A binder for this site on a bacterial reductase-dehydrogenase faced a mixed chemical problem. Aromatic and aliphatic side chains, which favor burial, lay among charged groups and loop backbone, which are costly to strip of water unless a polar partner takes its place.

Target sequence: MCFNKSVILNNGEKIPQIQLGTWLINNDEVNKVVRQAVNIGYRGFDTAKDYGNESGVGKGIWNSDIERSDIFLTTKLPTAVKDYEGTKKAIDAALDKFGLEYIDLLLIHSPQPWIEVNRTNDRHFKGNLENWRAMEEAVKAGKVRSIGVSNFLQEDIENIVNNGTITPAVNQIEVHIGKVPVELMDYCKKLGIKIEAYSPLSHGKLLNDDQIIAYAKKYNVTPAQLMLAFDMQLGCIVIPKSDNVTEMKENLNINFKISDEDIAKLIKIKE

Starting binder: MSQTLKVLFEKATFRNKADDFPDVSKKKLRKLVTKFADEVDEIIEDDTPDEEINLMMVELVTGYVEKEQANN

All structures and changes in binding described here were computed, and none has been checked by experiment.

The starting binder rested mainly on its third helix. Its Glu51 lay against target Trp23, while its Leu55, Met56, Val58 and Leu60 covered target Asp50, Tyr51, Trp114 and Ile115. Binder Glu59 hydrogen-bonded to the backbone of the last two, and binder Asp20, on the first helix, formed a salt bridge with target Lys97.

## Design 1: shorter side chains

E52D, V58A and L60V put the design far behind the start in the prediction. Binder Glu52 had only grazed target Val117, but Val58 and Leu60 had rested on target Asp50 and Ile115. Shortening them may have removed useful packing, though the variant could not be placed reliably enough to tell.

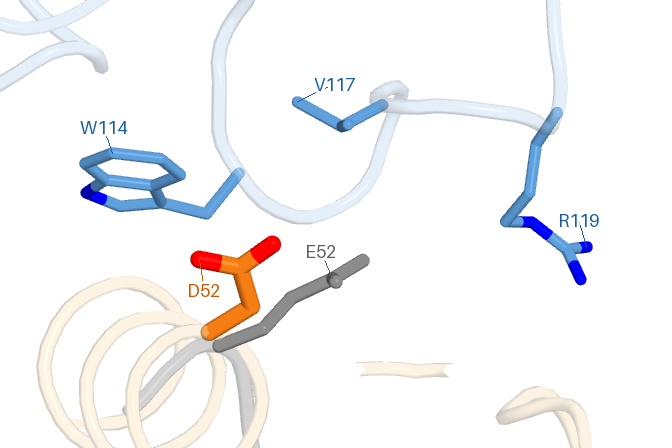
E52D beside target Trp114, Val117 and Arg119, with the old side chain in gray, the new one in orange and the target in blue. Only one of the repeated predictions is pictured each time, with dashes for its possible hydrogen bonds; some don't hold up in repeat predictions, and the text doesn't count them.

## Design 2: positions 20, 55 and 59

With D20W, L55Y and E59I, predicted affinity fell far below the start. No dependable complex emerged. Tryptophan could not reproduce the salt bridge to target Lys97, nor isoleucine the side-chain hydrogen bonds of binder Glu59. Either loss could have mattered, as could the bulkier residue facing target Tyr51.

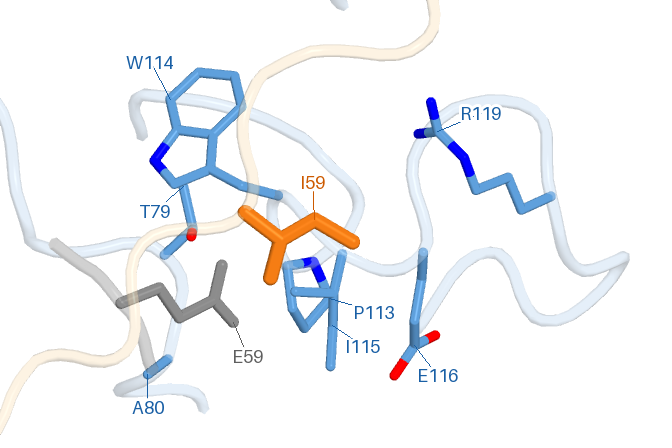
E59I laid onto the earlier design's pose, near target Thr79, Ala80, Trp114 and Ile115.

## Design 3: a leucine and an arginine

T13L and E59R came out far behind the start in the prediction. Binder Thr13 had hardly reached target Leu24, making the charge reversal the likelier cause. Backbone NH groups suit a carboxylate, whereas arginine is itself a hydrogen-bond donor. The uncertain binding geometry left this an inference.

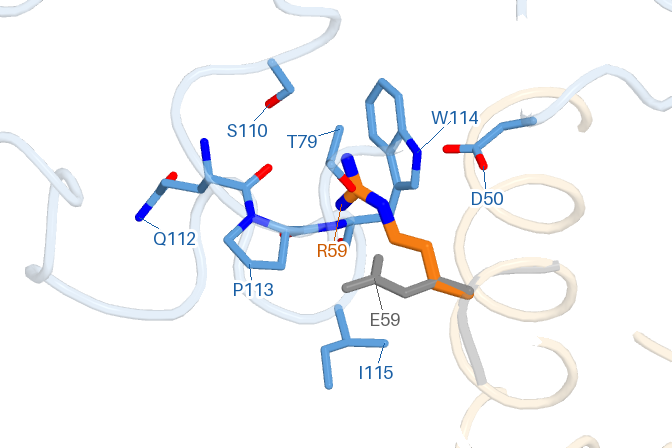
E59R laid onto the earlier design's pose, near target Asp50, Thr79, Trp114 and Ile115.

## Design 4: positions 12, 51 and 55

Predicted affinity rose with A12N, E51M and L55F, which were carried forward as the best design so far. Binder Phe55 kept leucine's contacts with target Asp50, Tyr51 and Trp114 and added Trp23 and His109. Binder Met51 stayed on target Trp23 and reached Tyr198, while binder Asn12 just brushed target Asn26.

A broad ring and a flexible, uncharged chain plausibly filled this aromatic region better, though their contributions were not separated. Binder Glu59 also gained a hydrogen bond to the backbone of target Ala80, and binder Ile43 left target Arg119.

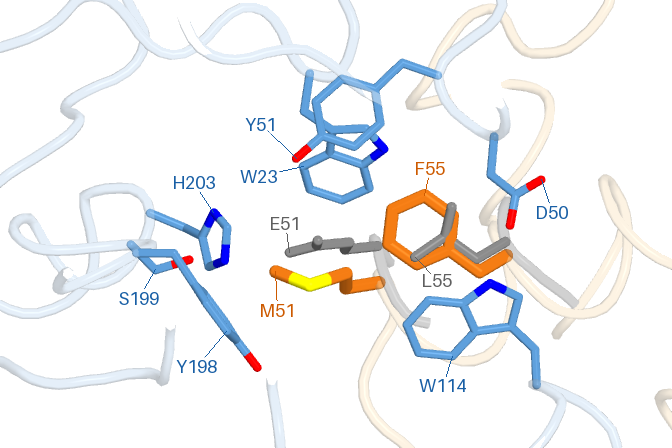
L55F and E51M among target Trp23, Tyr51, Trp114 and Tyr198.

## Design 5: two tyrosines and a leucine

K11Y, E59L and T62Y left the design far behind the best design so far in the prediction, with no trustworthy model of the complex. Binder Lys11 had lain on target Leu24, and Thr62 had skimmed target Lys49. Binder Glu59 had more to lose, since it hydrogen-bonded to target Thr79 as well as the loop backbone. Leucine could not serve those polar groups, although the tyrosines may also have interfered.

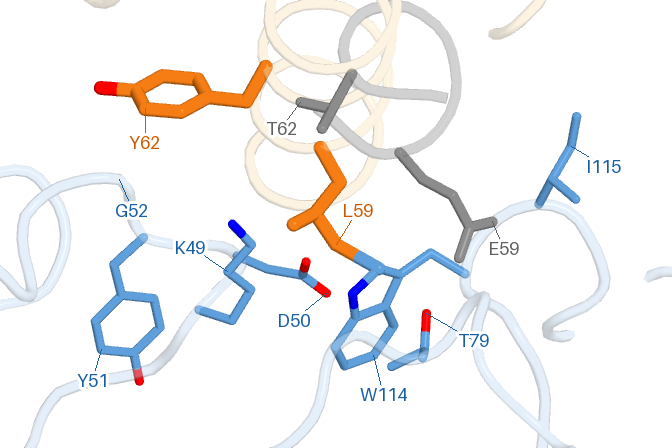
E59L and T62Y near target Lys49, Asp50, Thr79, Trp114 and Ile115.

## Design 6: positions 52 and 54

E52L and N54H came out ahead in the prediction and joined the best design so far. Binder position 52 exchanged a salt bridge with target Arg119 for packing against Trp114 and Val117. Binder His54 kept asparagine's contact with target Trp23 and added a hydrogen bond to it.

Exposed salt bridges often contribute little, so the nonpolar contact may have been a good trade, but the histidine could equally explain the gain. Binder Asn16 settled on target Asn26 and Ile43 returned to target Arg119, while Glu59 lost its bond to target Ala80.

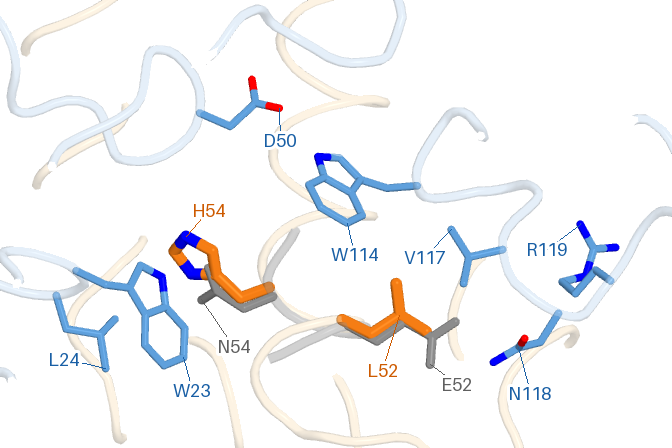
E52L and N54H with target Trp23, Trp114, Val117 and Arg119.

## Design 7: a glutamate and two tyrosines

Predicted affinity fell after D20E, L52Y and F55Y. Binder Glu20 reached target Lys49 as well as Lys97, but binder Tyr52 lost target Val117 and Tyr55 lost target Asp50. The hydrogen bond from binder His54 to target Trp23 also disappeared. The tyrosines probably fitted less well, outweighing any benefit from the added salt bridge.

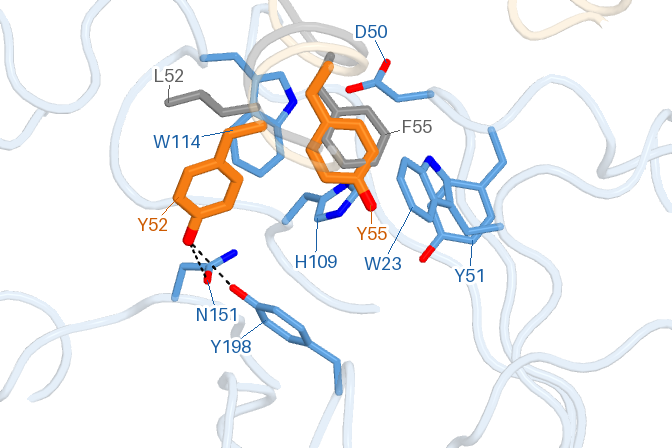
F55Y and L52Y with target Trp23, Asp50, Tyr51, His109 and Trp114.

## Design 8: positions 17, 20 and 44

K17A, D20E and I44V came out far ahead in the prediction, giving a new best design so far. Longer than aspartate by a methylene, binder Glu20 again paired with both target Lys49 and Lys97, this time with Leu52 and Phe55 intact. Binder positions 17 and 44 had no lasting target contact before or after.

The first helix also changed its contacts. Binder Phe9 packed against target Trp23 and Leu24, and binder Asn12 against Leu24, while Lys11 left target Leu24 and Asn16 left target Asn26. Glu20 offered the most direct explanation, but the other mutations may have helped seat the helix.

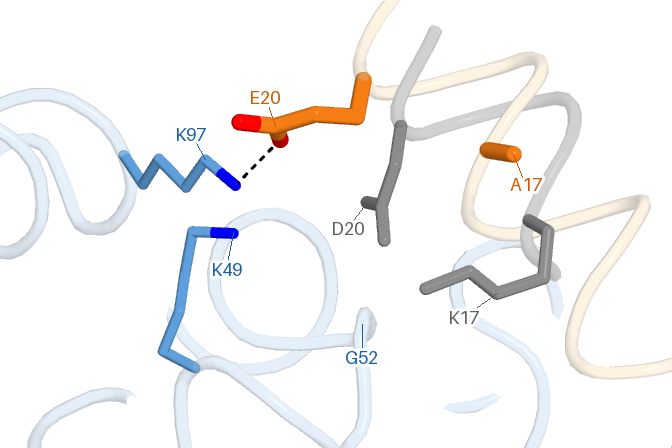
D20E and K17A with target Lys49, Gly52 and Lys97.

## Design 9: positions 9 and 54

F9Y and H54Q lowered predicted affinity. Binder Tyr9 no longer held target Trp23 or Leu24, and binder Gln54 touched Trp23 without histidine's hydrogen bond. Binder Asn12 lost target Leu24, and Asn16 lost target Gly52 and the Tyr51 backbone. A new hydrogen bond from binder Arg15 to target Asn26 apparently did not make up for the looser hold around the tryptophan.

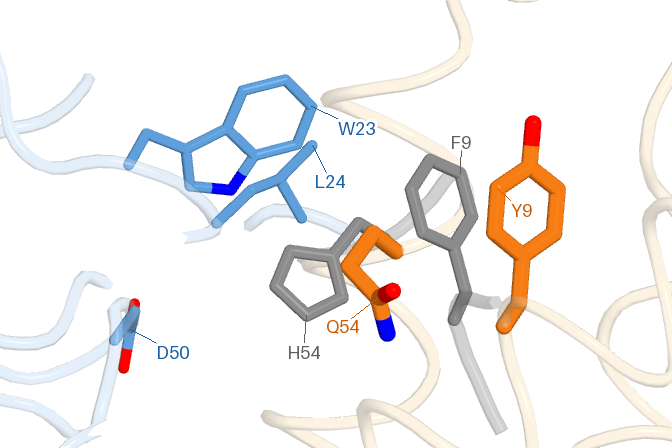
H54Q and F9Y near target Trp23, Leu24 and Asp50.

## Design 10: a valine and a threonine

A18V and V61T came out about level in the prediction and were not kept. Neither binder position engaged the target steadily with either side chain, which fitted the outcome. Binder His54 picked up target Leu24 to no evident advantage.

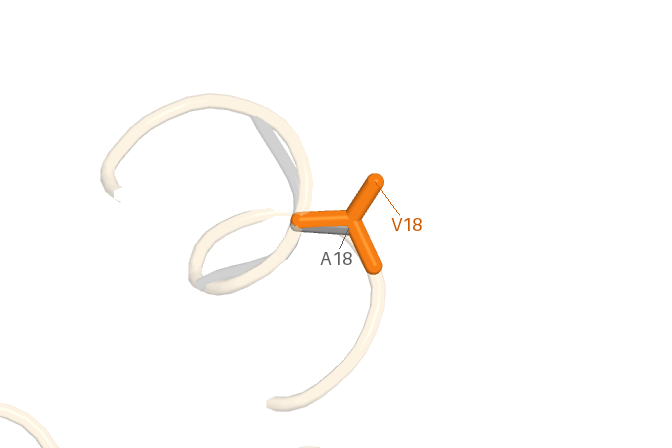
A18V, with no target residue close enough to be drawn.

## Design 11: positions 3, 4 and 18

Predicted affinity held about steady with Q3E, T4E and A18V, so the best design so far stood. These first-helix positions remained without stable target contacts, and the added negative charges found no partner. Binder Arg15 gained a hydrogen bond to target Asn26, with no clear net effect.

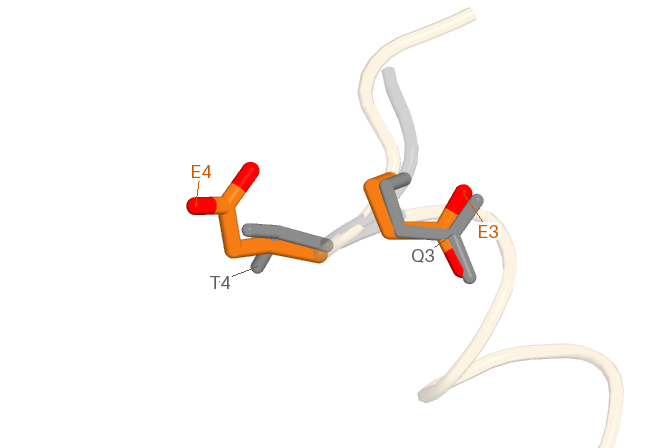
Q3E and T4E, with no target residue near enough to be drawn.

## Design 12: three acidic positions

D19E, E20Q and E59I brought a large fall in predicted affinity. Binder Gln20, similar in size to glutamate but neutral, lost both target lysines. Binder Ile59 still lay against target Trp114 and Ile115, but the hydrogen bonds to their backbone and to Thr79 were gone.

The binder shifted, and its Val58 left target Asp50. New interactions, including binder Glu19 with target Asn27 and binder Arg15 with target Glu29, seemed poor substitutes for those of the replaced glutamates.

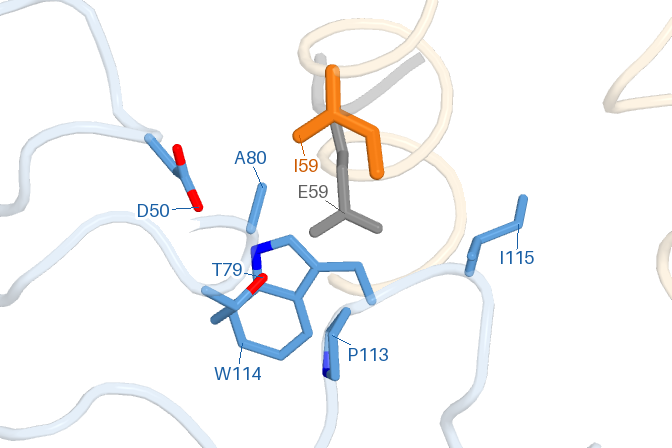
E59I near target Thr79, Ala80, Pro113, Trp114 and Ile115.

## Design 13: positions 20, 51 and 55

The design carrying E20I, M51F and F55Y came out far behind in the prediction. Binder Ile20 gave up the salt bridges and found nothing in their place. Binder Phe51 kept target Trp23 and Tyr198 but missed His203, which the more flexible methionine had reached. Binder Tyr55 again lost target Asp50, suggesting that its hydroxyl was awkward here. Any of these losses could have contributed.

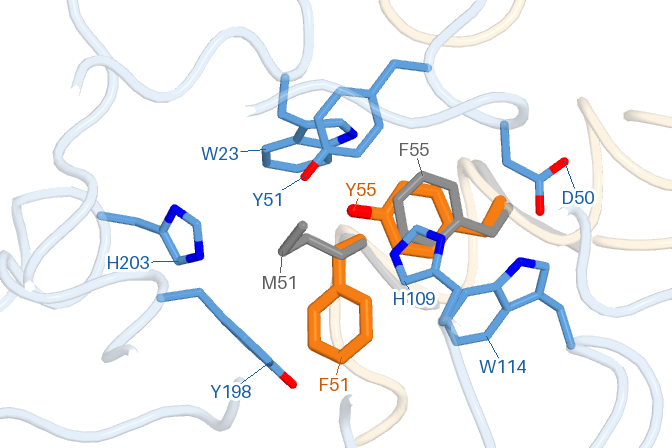
F55Y and M51F among target Trp23, Asp50, Trp114, Tyr198 and His203.

## Design 14: tyrosines on the first helix

Predicted affinity fell sharply with N12Y and E20Y. Binder Tyr12 covered target Trp23 and Leu24 but gave up asparagine's hydrogen bond to target Asn26. It may have displaced binder Phe9, which left that same patch. Binder Tyr20 lay on target Gly52 instead of pairing with the lysines, and binder Asp19 came close to the like-charged target Asp28. The new packing seemed unable to repay these costs.

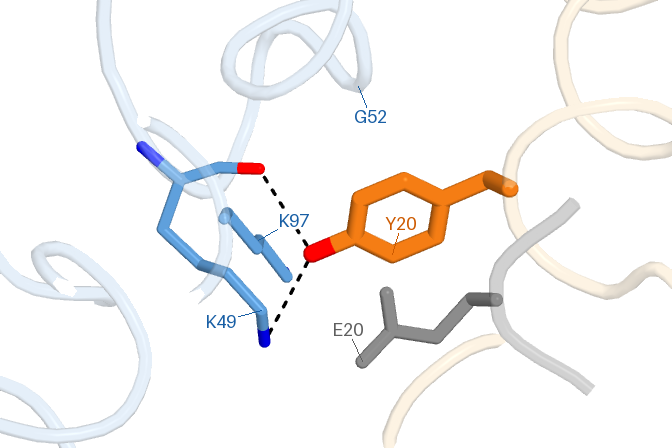
E20Y beside target Lys49, Gly52 and Lys97.

## What the target wants

Design 8 was the best overall, with a confidently modelled interface and predicted affinity far above the start. It carried A12N, K17A, D20E, I44V, E51M, E52L, N54H and L55F.

Final binder: MSQTLKVLFEKNTFRNAADEFPDVSKKKLRKLVTKFADEVDEIVEDDTPDMLIHFMMVELVTGYVEKEQANN

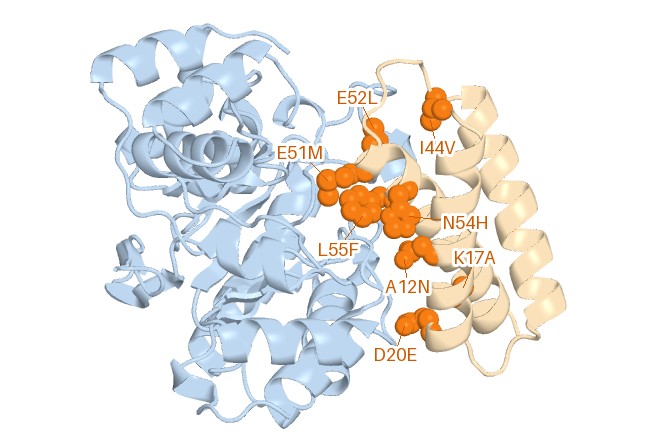
The whole final complex, with the target in pale blue, the binder in pale orange and the side chains that differ from the start as orange spheres.

The predictions favored a largely nonpolar third helix. Binder Phe55 sat among target Trp23, Tyr51, His109 and Trp114, and flexible Met51 reached target Tyr198 and His203. Binder Leu52, Met56 and Leu60 covered target Trp114, Ile115 and Val117. Around target Trp23 and Leu24, the favored arrangement combined binder Phe9, a hydrogen-bonding His54 and a small, polar Asn12 that bonded to target Asn26.

They also favored glutamate at binder position 59, for target Thr79 and the Trp114 and Ile115 backbone, and at position 20, for target Lys49 and Lys97. Every design lacking an acid at either position fell far behind in the prediction, though always with other mutations present, so these charges looked the most important features to preserve. With the same caveat, the predictions argued against tyrosine at binder positions 9, 12, 52 and 55, and against shortening Val58 and Leu60. The mutations tried at binder positions 3, 4, 18 and 61 made little predicted difference.